# Fitting a nanobody to the helices of a DUF86 protein

A lone tryptophan stands out on one helical face of the target, a DUF86 domain-containing protein from Methanobacteriaceae. It shares that surface with greasy methionines, a leucine and several acidic side chains. The binder is a 114-residue nanobody.

Target: MSDNKSNSAKNELPPISPEALSSFQENSTTLIKETVSRSLKHYHEVEHHGENAPQILTTGLEFTTKMLEAAMSMGEVSLLEDELKWAKDRLPHDGVKMKQVLHRFKIYRDVIQETLPSEYATEITAFMDWMINYQQAMIE

Starting nanobody: QVQLVETGGGLVQPGGSLRLSCTASGFTFDRYFATWYRQAPGKQRELVAVIMSDGSRANYTDSVRGRFTISRDNTKNMVYLQMNSLKPEDTAVYYCNVFTGSSWGQGTQVTVSS

Co-folded model of the target and the binder:
């Protein structure tokens, strides 16, 4: 088992630039809406959540967006680690599988890369890649 | 129902101090990191400070580092922001957030003017 402290120290990322943060904040609604739209095209999301899938996905992505914004503003991936660990046991009780969360993170990353100017997207997707790798490791 | 109430704002001269408080109710407070954000007129809401759920680590945006201190008391469901050496550019509405979904409190106005 890797040490939680060691992972936090090794995976520190610098705060993103003010310009990247502004671009992310200005586009947050669009990023969430497009990610929800793409996520709903997978039958397992509809089958799992039924007709409430849009609201459940939107609420989850709003939490992810707040968490990501805070981590990027401060260069603090340990915040992401704490929140992802906390969610590990809770999401299955809410009917959300960790693999579905991982899939949504990948979609969200792609939407960020496609929506924001590439120089800003590069800074932001570094944090999303950290989250994706961490979530993948918790599944495996 | 989750509620966040910010208090402690006011009018202060440059160099002054204020202590903001955030009372949270309706959820398990000690599971979540807490933040203070601020929004100046015509600007986007910006993160000011963050504190881990257990209070063990805090971090700050560069413009307030060394002047502001975030703290929390999980036994009282309170988050605080001690603001020292205030400057006119700190003028804003300040909001706390303790992972409460999509809602924000009303905020508390801080005005720093000579």
């Amino acid at each position: 088992m890797s040490d939680n402290k060691s992972n936090s120290a090794k995976n520190e990322l610098p705060p993103i630039s003010p310009e990247a943060l502004s671009s992310f904040q200005e586009n947050s609604t669009t990023l969430i809406k497009e990610t929800v739209s793409r996520s709903l095209k997978h039958y397992h999301e509809v089958e799992h959540h039924g007709e409430n899938a849009p609201q459940i996905l939107t609420t989850g992505l709003e939490f992810t967006t707040k968490m990501l914004e805070a981590a990027m503003s401060m260069g603090e991936v340990s915040l992401l680690e704490d929140e992802l660990k906390w969610a590990k046991d809770r999401l299955p009780h809410d009917g959300v599988k960790m693999k579905q969360v991982l899939h949504r993170f990948k979609i969200y990353r792609d939407v960020i890369q496609e929506t924001l100017p590439s120089e800003y997207a590069t800074e932001i997707t570094a944090f999303m890649d950290w989250m994706i790798n961490y979530q993948q490791a918790m599944i495996e | 129902q989750v509620q966040l109430v910010e208090t402690g704002g006011g009018l202060v001269q440059p160099g002054g101090s204020l202590r903001l408080s955030c009372t949270a109710s309706g959820f398990t407070f000690d599971r979540y990191f807490a933040t203070w954000y601020r929004q100046a007129p015509g600007k986007q809401r910006e993160l000011v400070a963050v504190i881990m759920s257990d209070g063990s680590r805090a971090n700050y945006t560069d413009s307030v580092r060394g002047r502001f201190t975030i703290s929390r008391d999980n036994t009282k469901n309170m988050v605080y922001l001690q603001m020292n050496s205030l400057k006119p550019e700190d003028t804003a509405v300040y909001y706390c957030n303790v992972f409460t979904g999509s809602s924000w409190g009303q905020g508390t106005q801080v005005t720093v003017s000579s």

Every structure and binding outcome here is computed rather than measured. Numbering runs sequentially along each chain, not by an antibody scheme. Each round edits the baseline, the best nanobody so far, and is compared with it.

## Round 1: R31M

The R31M change is predicted to hurt binding. Both side chains at this CDR1 position rest against target W86, so the local contact does not explain the drop. Farther off, binder R45 loses its backbone hydrogen bond to target Q25.

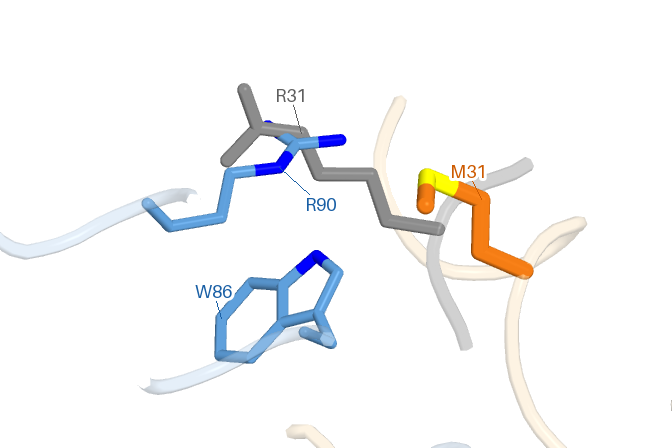
R31M beside target W86 and R90, with the old side chain gray, the new one orange and target residues blue. Dashes in these pictures mark polar contacts in a single prediction; the description keeps to bonds found in a majority of the models.

## Round 2: F33N

The F33N variant's predicted affinity sinks below the baseline. In CDR1, the phenylalanine lies against target L79 and E83, while asparagine yields no reliable binding pose. A small polar group probably cannot replace the ring's packing.

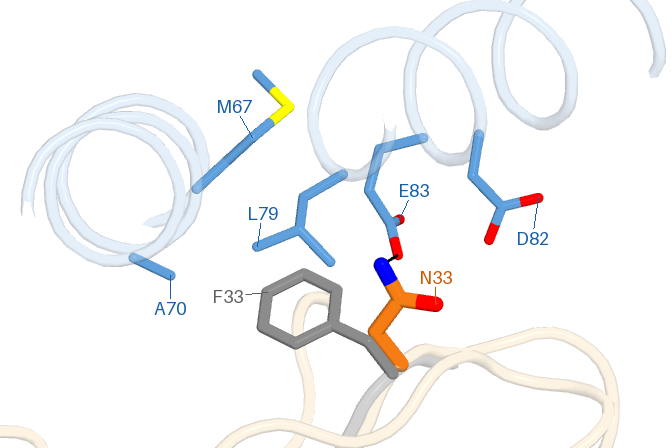
F33N with target M67, A70, L79, D82 and E83.

## Round 3: F33M

With F33M, expected affinity is diminished versus the baseline. Methionine keeps the position hydrophobic, yet the nanobody again cannot be placed with confidence. Greasiness alone seems insufficient beside target L79.

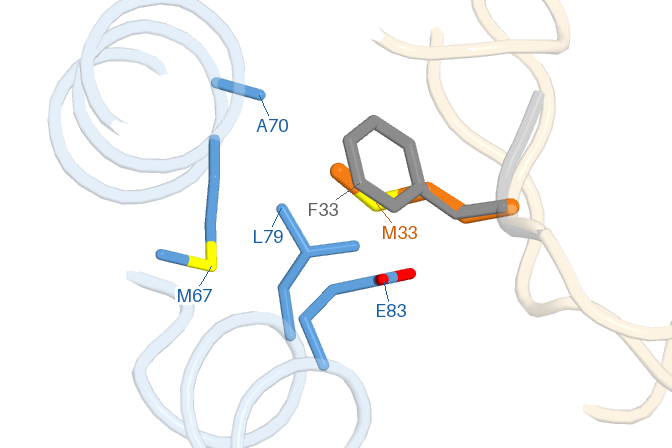
F33M laid onto the baseline pose, with target M67, A70, L79 and E83.

## Round 4: S102Q

The S102Q change is modelled as neutral for binding. This CDR3 serine only grazes target E62 and K66, whereas the longer glutamine packs against E62 and hydrogen-bonds to it. The added contact brings no clear advantage, so serine stays.

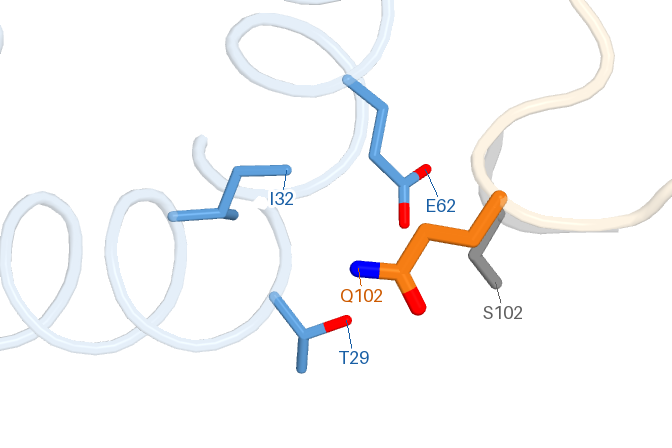
S102Q with target T29, I32 and E62, the old binder laid onto the new pose.

## Round 5: F33W

The F33W variant's computed affinity falls below the baseline. Tryptophan is aromatic too, but the packing against target L79 and E83 gives way to an uncertain pose. The site may need phenylalanine's particular size and shape.

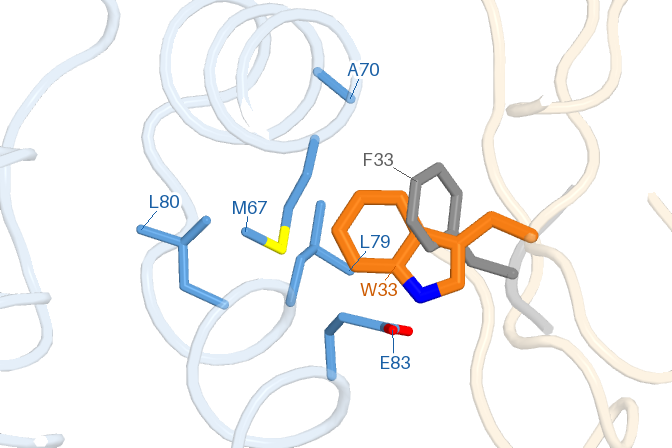
F33W among target M67, A70, L79, L80 and E83.

## Round 6: S103Q

With S103Q, predicted affinity is retained. The CDR3 serine brushes target K66, and glutamine finds no lasting partner. Elsewhere, binder Y37, Q44 and N59 gain hydrogen bonds while binder R45 loses its bond to target Q25. The starting design remains the baseline.

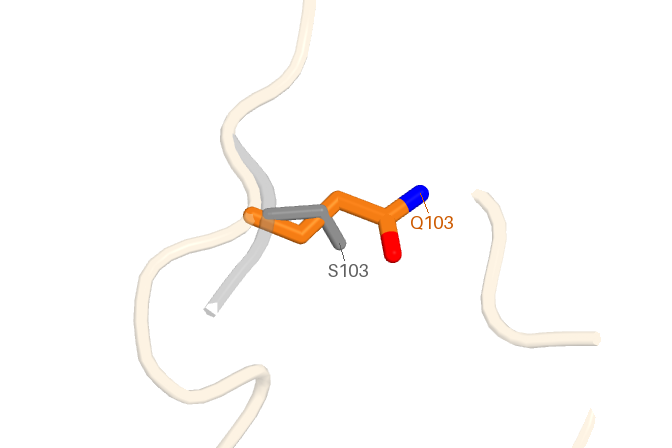
S103Q, with the old binder laid onto the new pose.

## Round 7: G101I

The G101I change is predicted to help binding greatly. Both residues at this CDR3 position make a backbone hydrogen bond to target K66, so the differences lie elsewhere. Binder Y32 and F33 gain contacts with target E83, and binder M52 meets target D82, though binder R45 and R57 give up hydrogen bonds.

Replacing flexible glycine with branched isoleucine may steady the loop and reseat its neighbors. G101I joins the baseline.

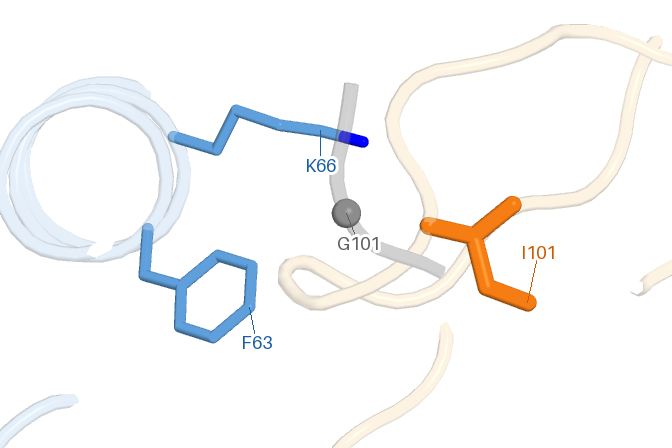
G101I beside target F63 and K66.

## Round 8: M52L

The M52L variant's predicted affinity rises above the baseline. In CDR2, leucine keeps methionine's packing against target S78, L79 and D82 but lets go of E76. Binder N59 gains a hydrogen bond to the backbone of target M74, while binder Y32 leaves target E83. The more compact side chain may simply fit better, and it is carried forward.

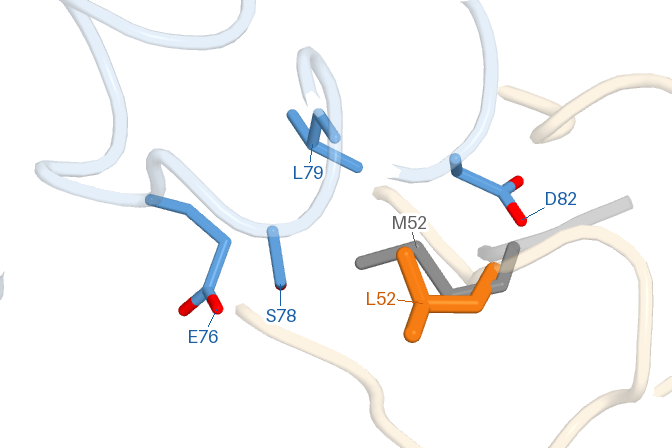
M52L with target E76, S78, L79 and D82.

## Round 9: F33M

With F33M on this baseline, expected affinity is sharply diminished. Phenylalanine now touches target M67, A70, L79 and E83, with a backbone hydrogen bond to E83. Methionine keeps only M67 and L79. The pose shifts and binder S53 loses its hydrogen bonds to target D82, suggesting that the ring also helps position CDR2.

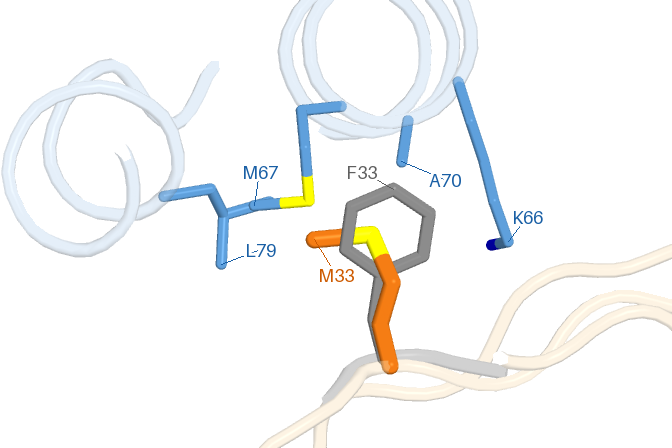
F33M with target K66, M67, A70 and L79, the old binder laid onto the new pose.

## Round 10: V50M

The V50M change is predicted to hurt binding. This CDR2 valine nestles against target M74 and L79. Methionine trades M74 for the acidic E76, probably a poorer partner for a nonpolar chain, and binder N59 loses its hydrogen bond to the target's M74 backbone.

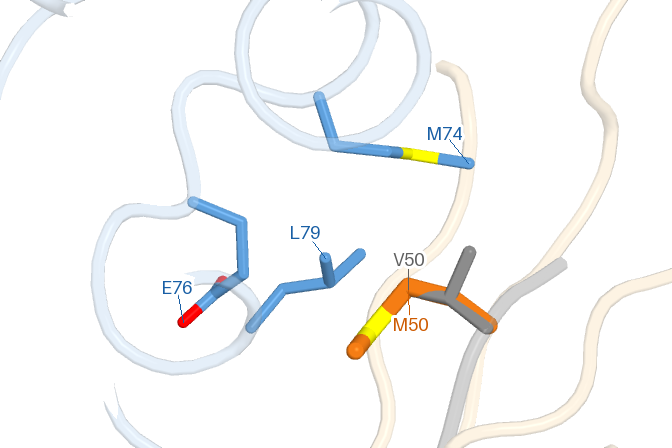
V50M beside target M74, E76 and L79.

## Round 11: Y32F

The Y32F variant's computed affinity stays level with the baseline. The CDR1 tyrosine leans on target R90, whereas phenylalanine only skims target D82 and E83. Neither the hydroxyl nor the R90 contact appears essential, but the edit is not kept.

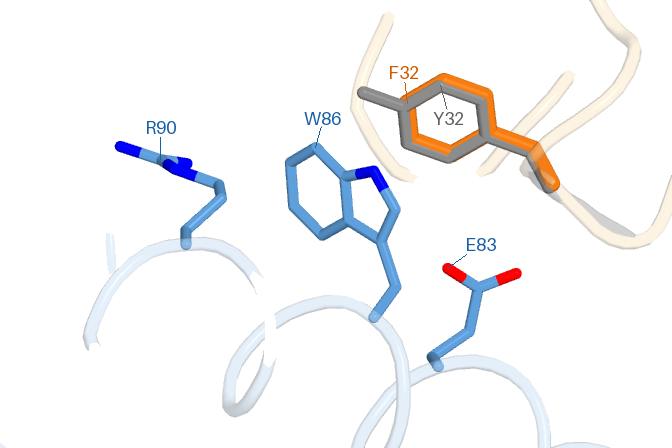
Y32F with target E83, W86 and R90.

## Round 12: S53N

With S53N, predicted affinity is greatly diminished. The CDR2 serine hydrogen-bonds to target D82 through both backbone and side chain, while asparagine holds no stable contact. The pose moves, and binder L52 and N59 lose contacts too. This position seems to need a firm polar link to the target.

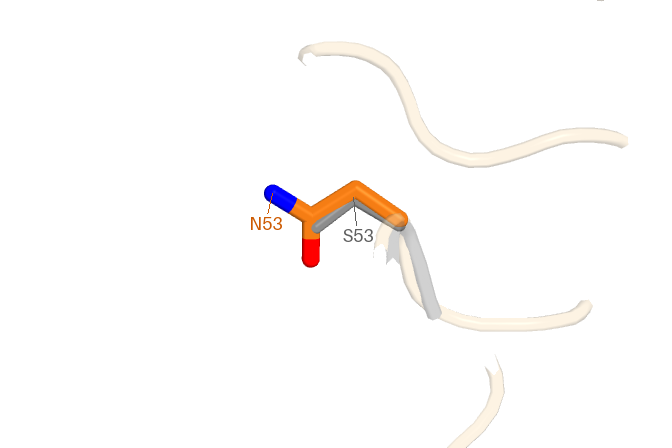
S53N, with the old binder laid onto the new pose.

## Round 13: V98E

The V98E change is predicted to hurt binding badly. The CDR3 valine scarcely reaches target K66, and glutamate adds a backbone hydrogen bond to it, so the contacts do not explain the loss. One possibility is that a charge is poorly tolerated at the base of the loop.

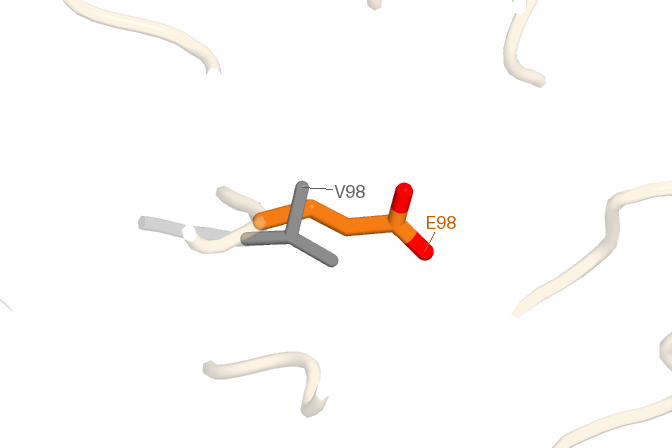
A close-up of V98E.

## Round 14: F33L

The F33L variant's modelled affinity sinks far below the baseline. The ring's contacts with target M67, A70, L79 and E83 give way to no dependable pose. Leucine is hydrophobic, but presumably its branched shape cannot stand in for a flat phenyl ring.

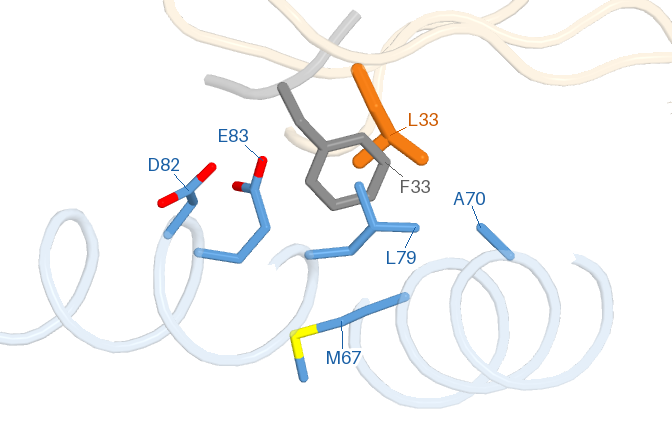
F33L among target M67, A70, L79, D82 and E83.

## Round 15: V50F

With V50F, expected affinity is much diminished. Phenylalanine keeps valine's contacts with target M74 and L79 and adds E76. However, binder F33 comes off target A70, binder R57 stops packing against target E76, and binder N59 loses its bond to the target's M74 backbone. As with methionine here, extra bulk seems to displace the neighbors.

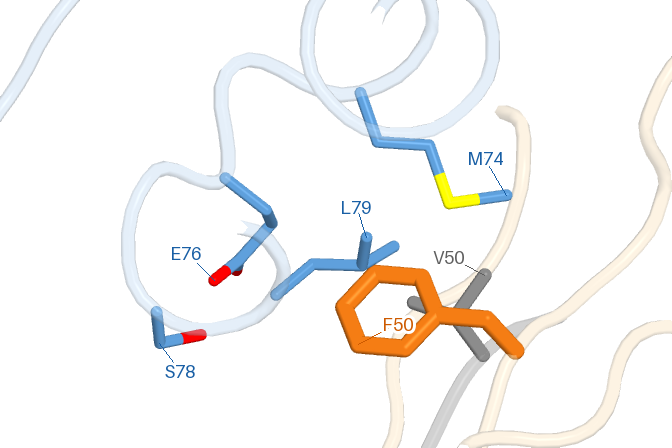
V50F with target M74, E76, S78 and L79.

## Round 16: S53R

The S53R change is predicted to help binding. Serine's hydrogen bonds to target D82 are exchanged for a salt bridge with target E83 and packing against W86. Binder Y32 and F33 gain contact with target F63, although binder L52 and R57 shed some packing.

Arginine's reach and positive charge plausibly suit an acid beside an aromatic ring, supplying the replacement link that asparagine lacks. S53R joins the baseline.

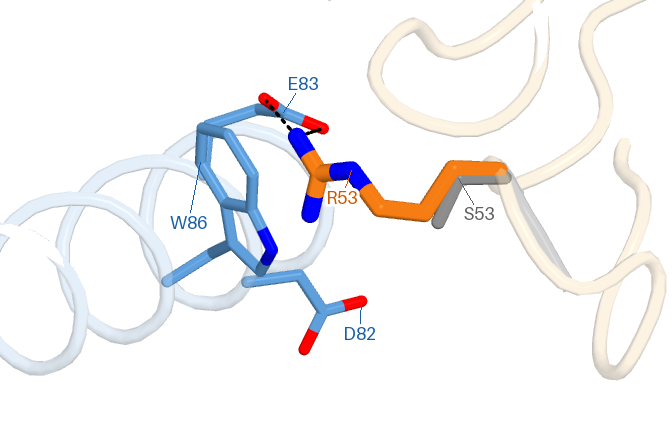
S53R with target D82, E83 and W86, the old binder laid onto the new pose.

## Round 17: F33M

The F33M variant's predicted affinity drops below the updated baseline. Methionine preserves contacts with target K66, M67 and E83 but misses F63 and L79. The salt bridge from binder R57 to target E76 also goes, as does the backbone hydrogen bond between binder I101 and target E62. The ring apparently spans this patch better, and it stays.

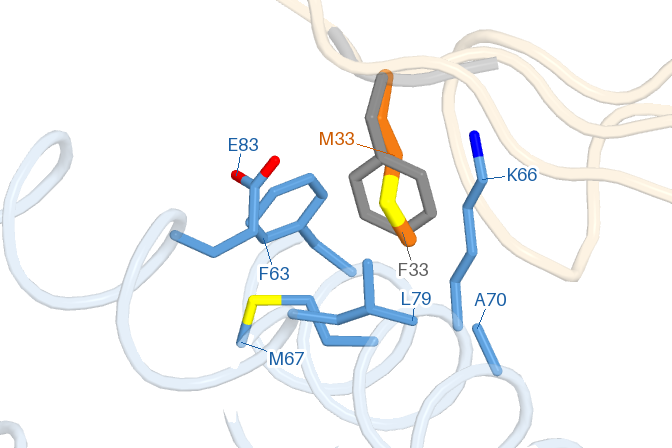
F33M among target F63, K66, M67, A70, L79 and E83.

## The final design

The best design carries G101I/M52L/S53R. It is predicted to bind far better than the start, with a confidently modelled interface.

Final nanobody: QVQLVETGGGLVQPGGSLRLSCTASGFTFDRYFATWYRQAPGKQRELVAVILRDGSRANYTDSVRGRFTISRDNTKNMVYLQMNSLKPEDTAVYYCNVFTISSWGQGTQVTVSS

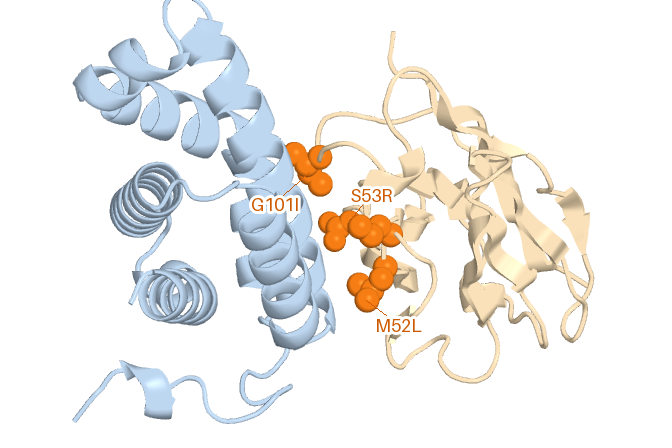
The final complex, with the target pale blue, the binder pale orange and the changed side chains as orange spheres.

## What this target wants

The predictions favor phenylalanine at binder position 33, spread across target F63, K66, M67, L79 and E83. Binder L47 and a small V50 cover target M74. For the acidic residues, they favor arginines: binder R53 pairs with target E83 beside W86, binder R57 with target E76 and D82, and framework R45 with target E69. Of these, only R53 is tested by an edit.

Isoleucine is strongly favored over glycine at binder 101, where it ends up against target E62, T65 and K66. Leucine is favored over methionine at binder 52, though that comparison precedes S53R, which reduces its packing.

On the binder, the predictions argue against replacing F33, enlarging V50, or introducing methionine at 31, asparagine at 53 or glutamate at 98. Glutamine at 102 or 103 brings no expected gain, a reminder that extra hydrogen bonds need not make a better design.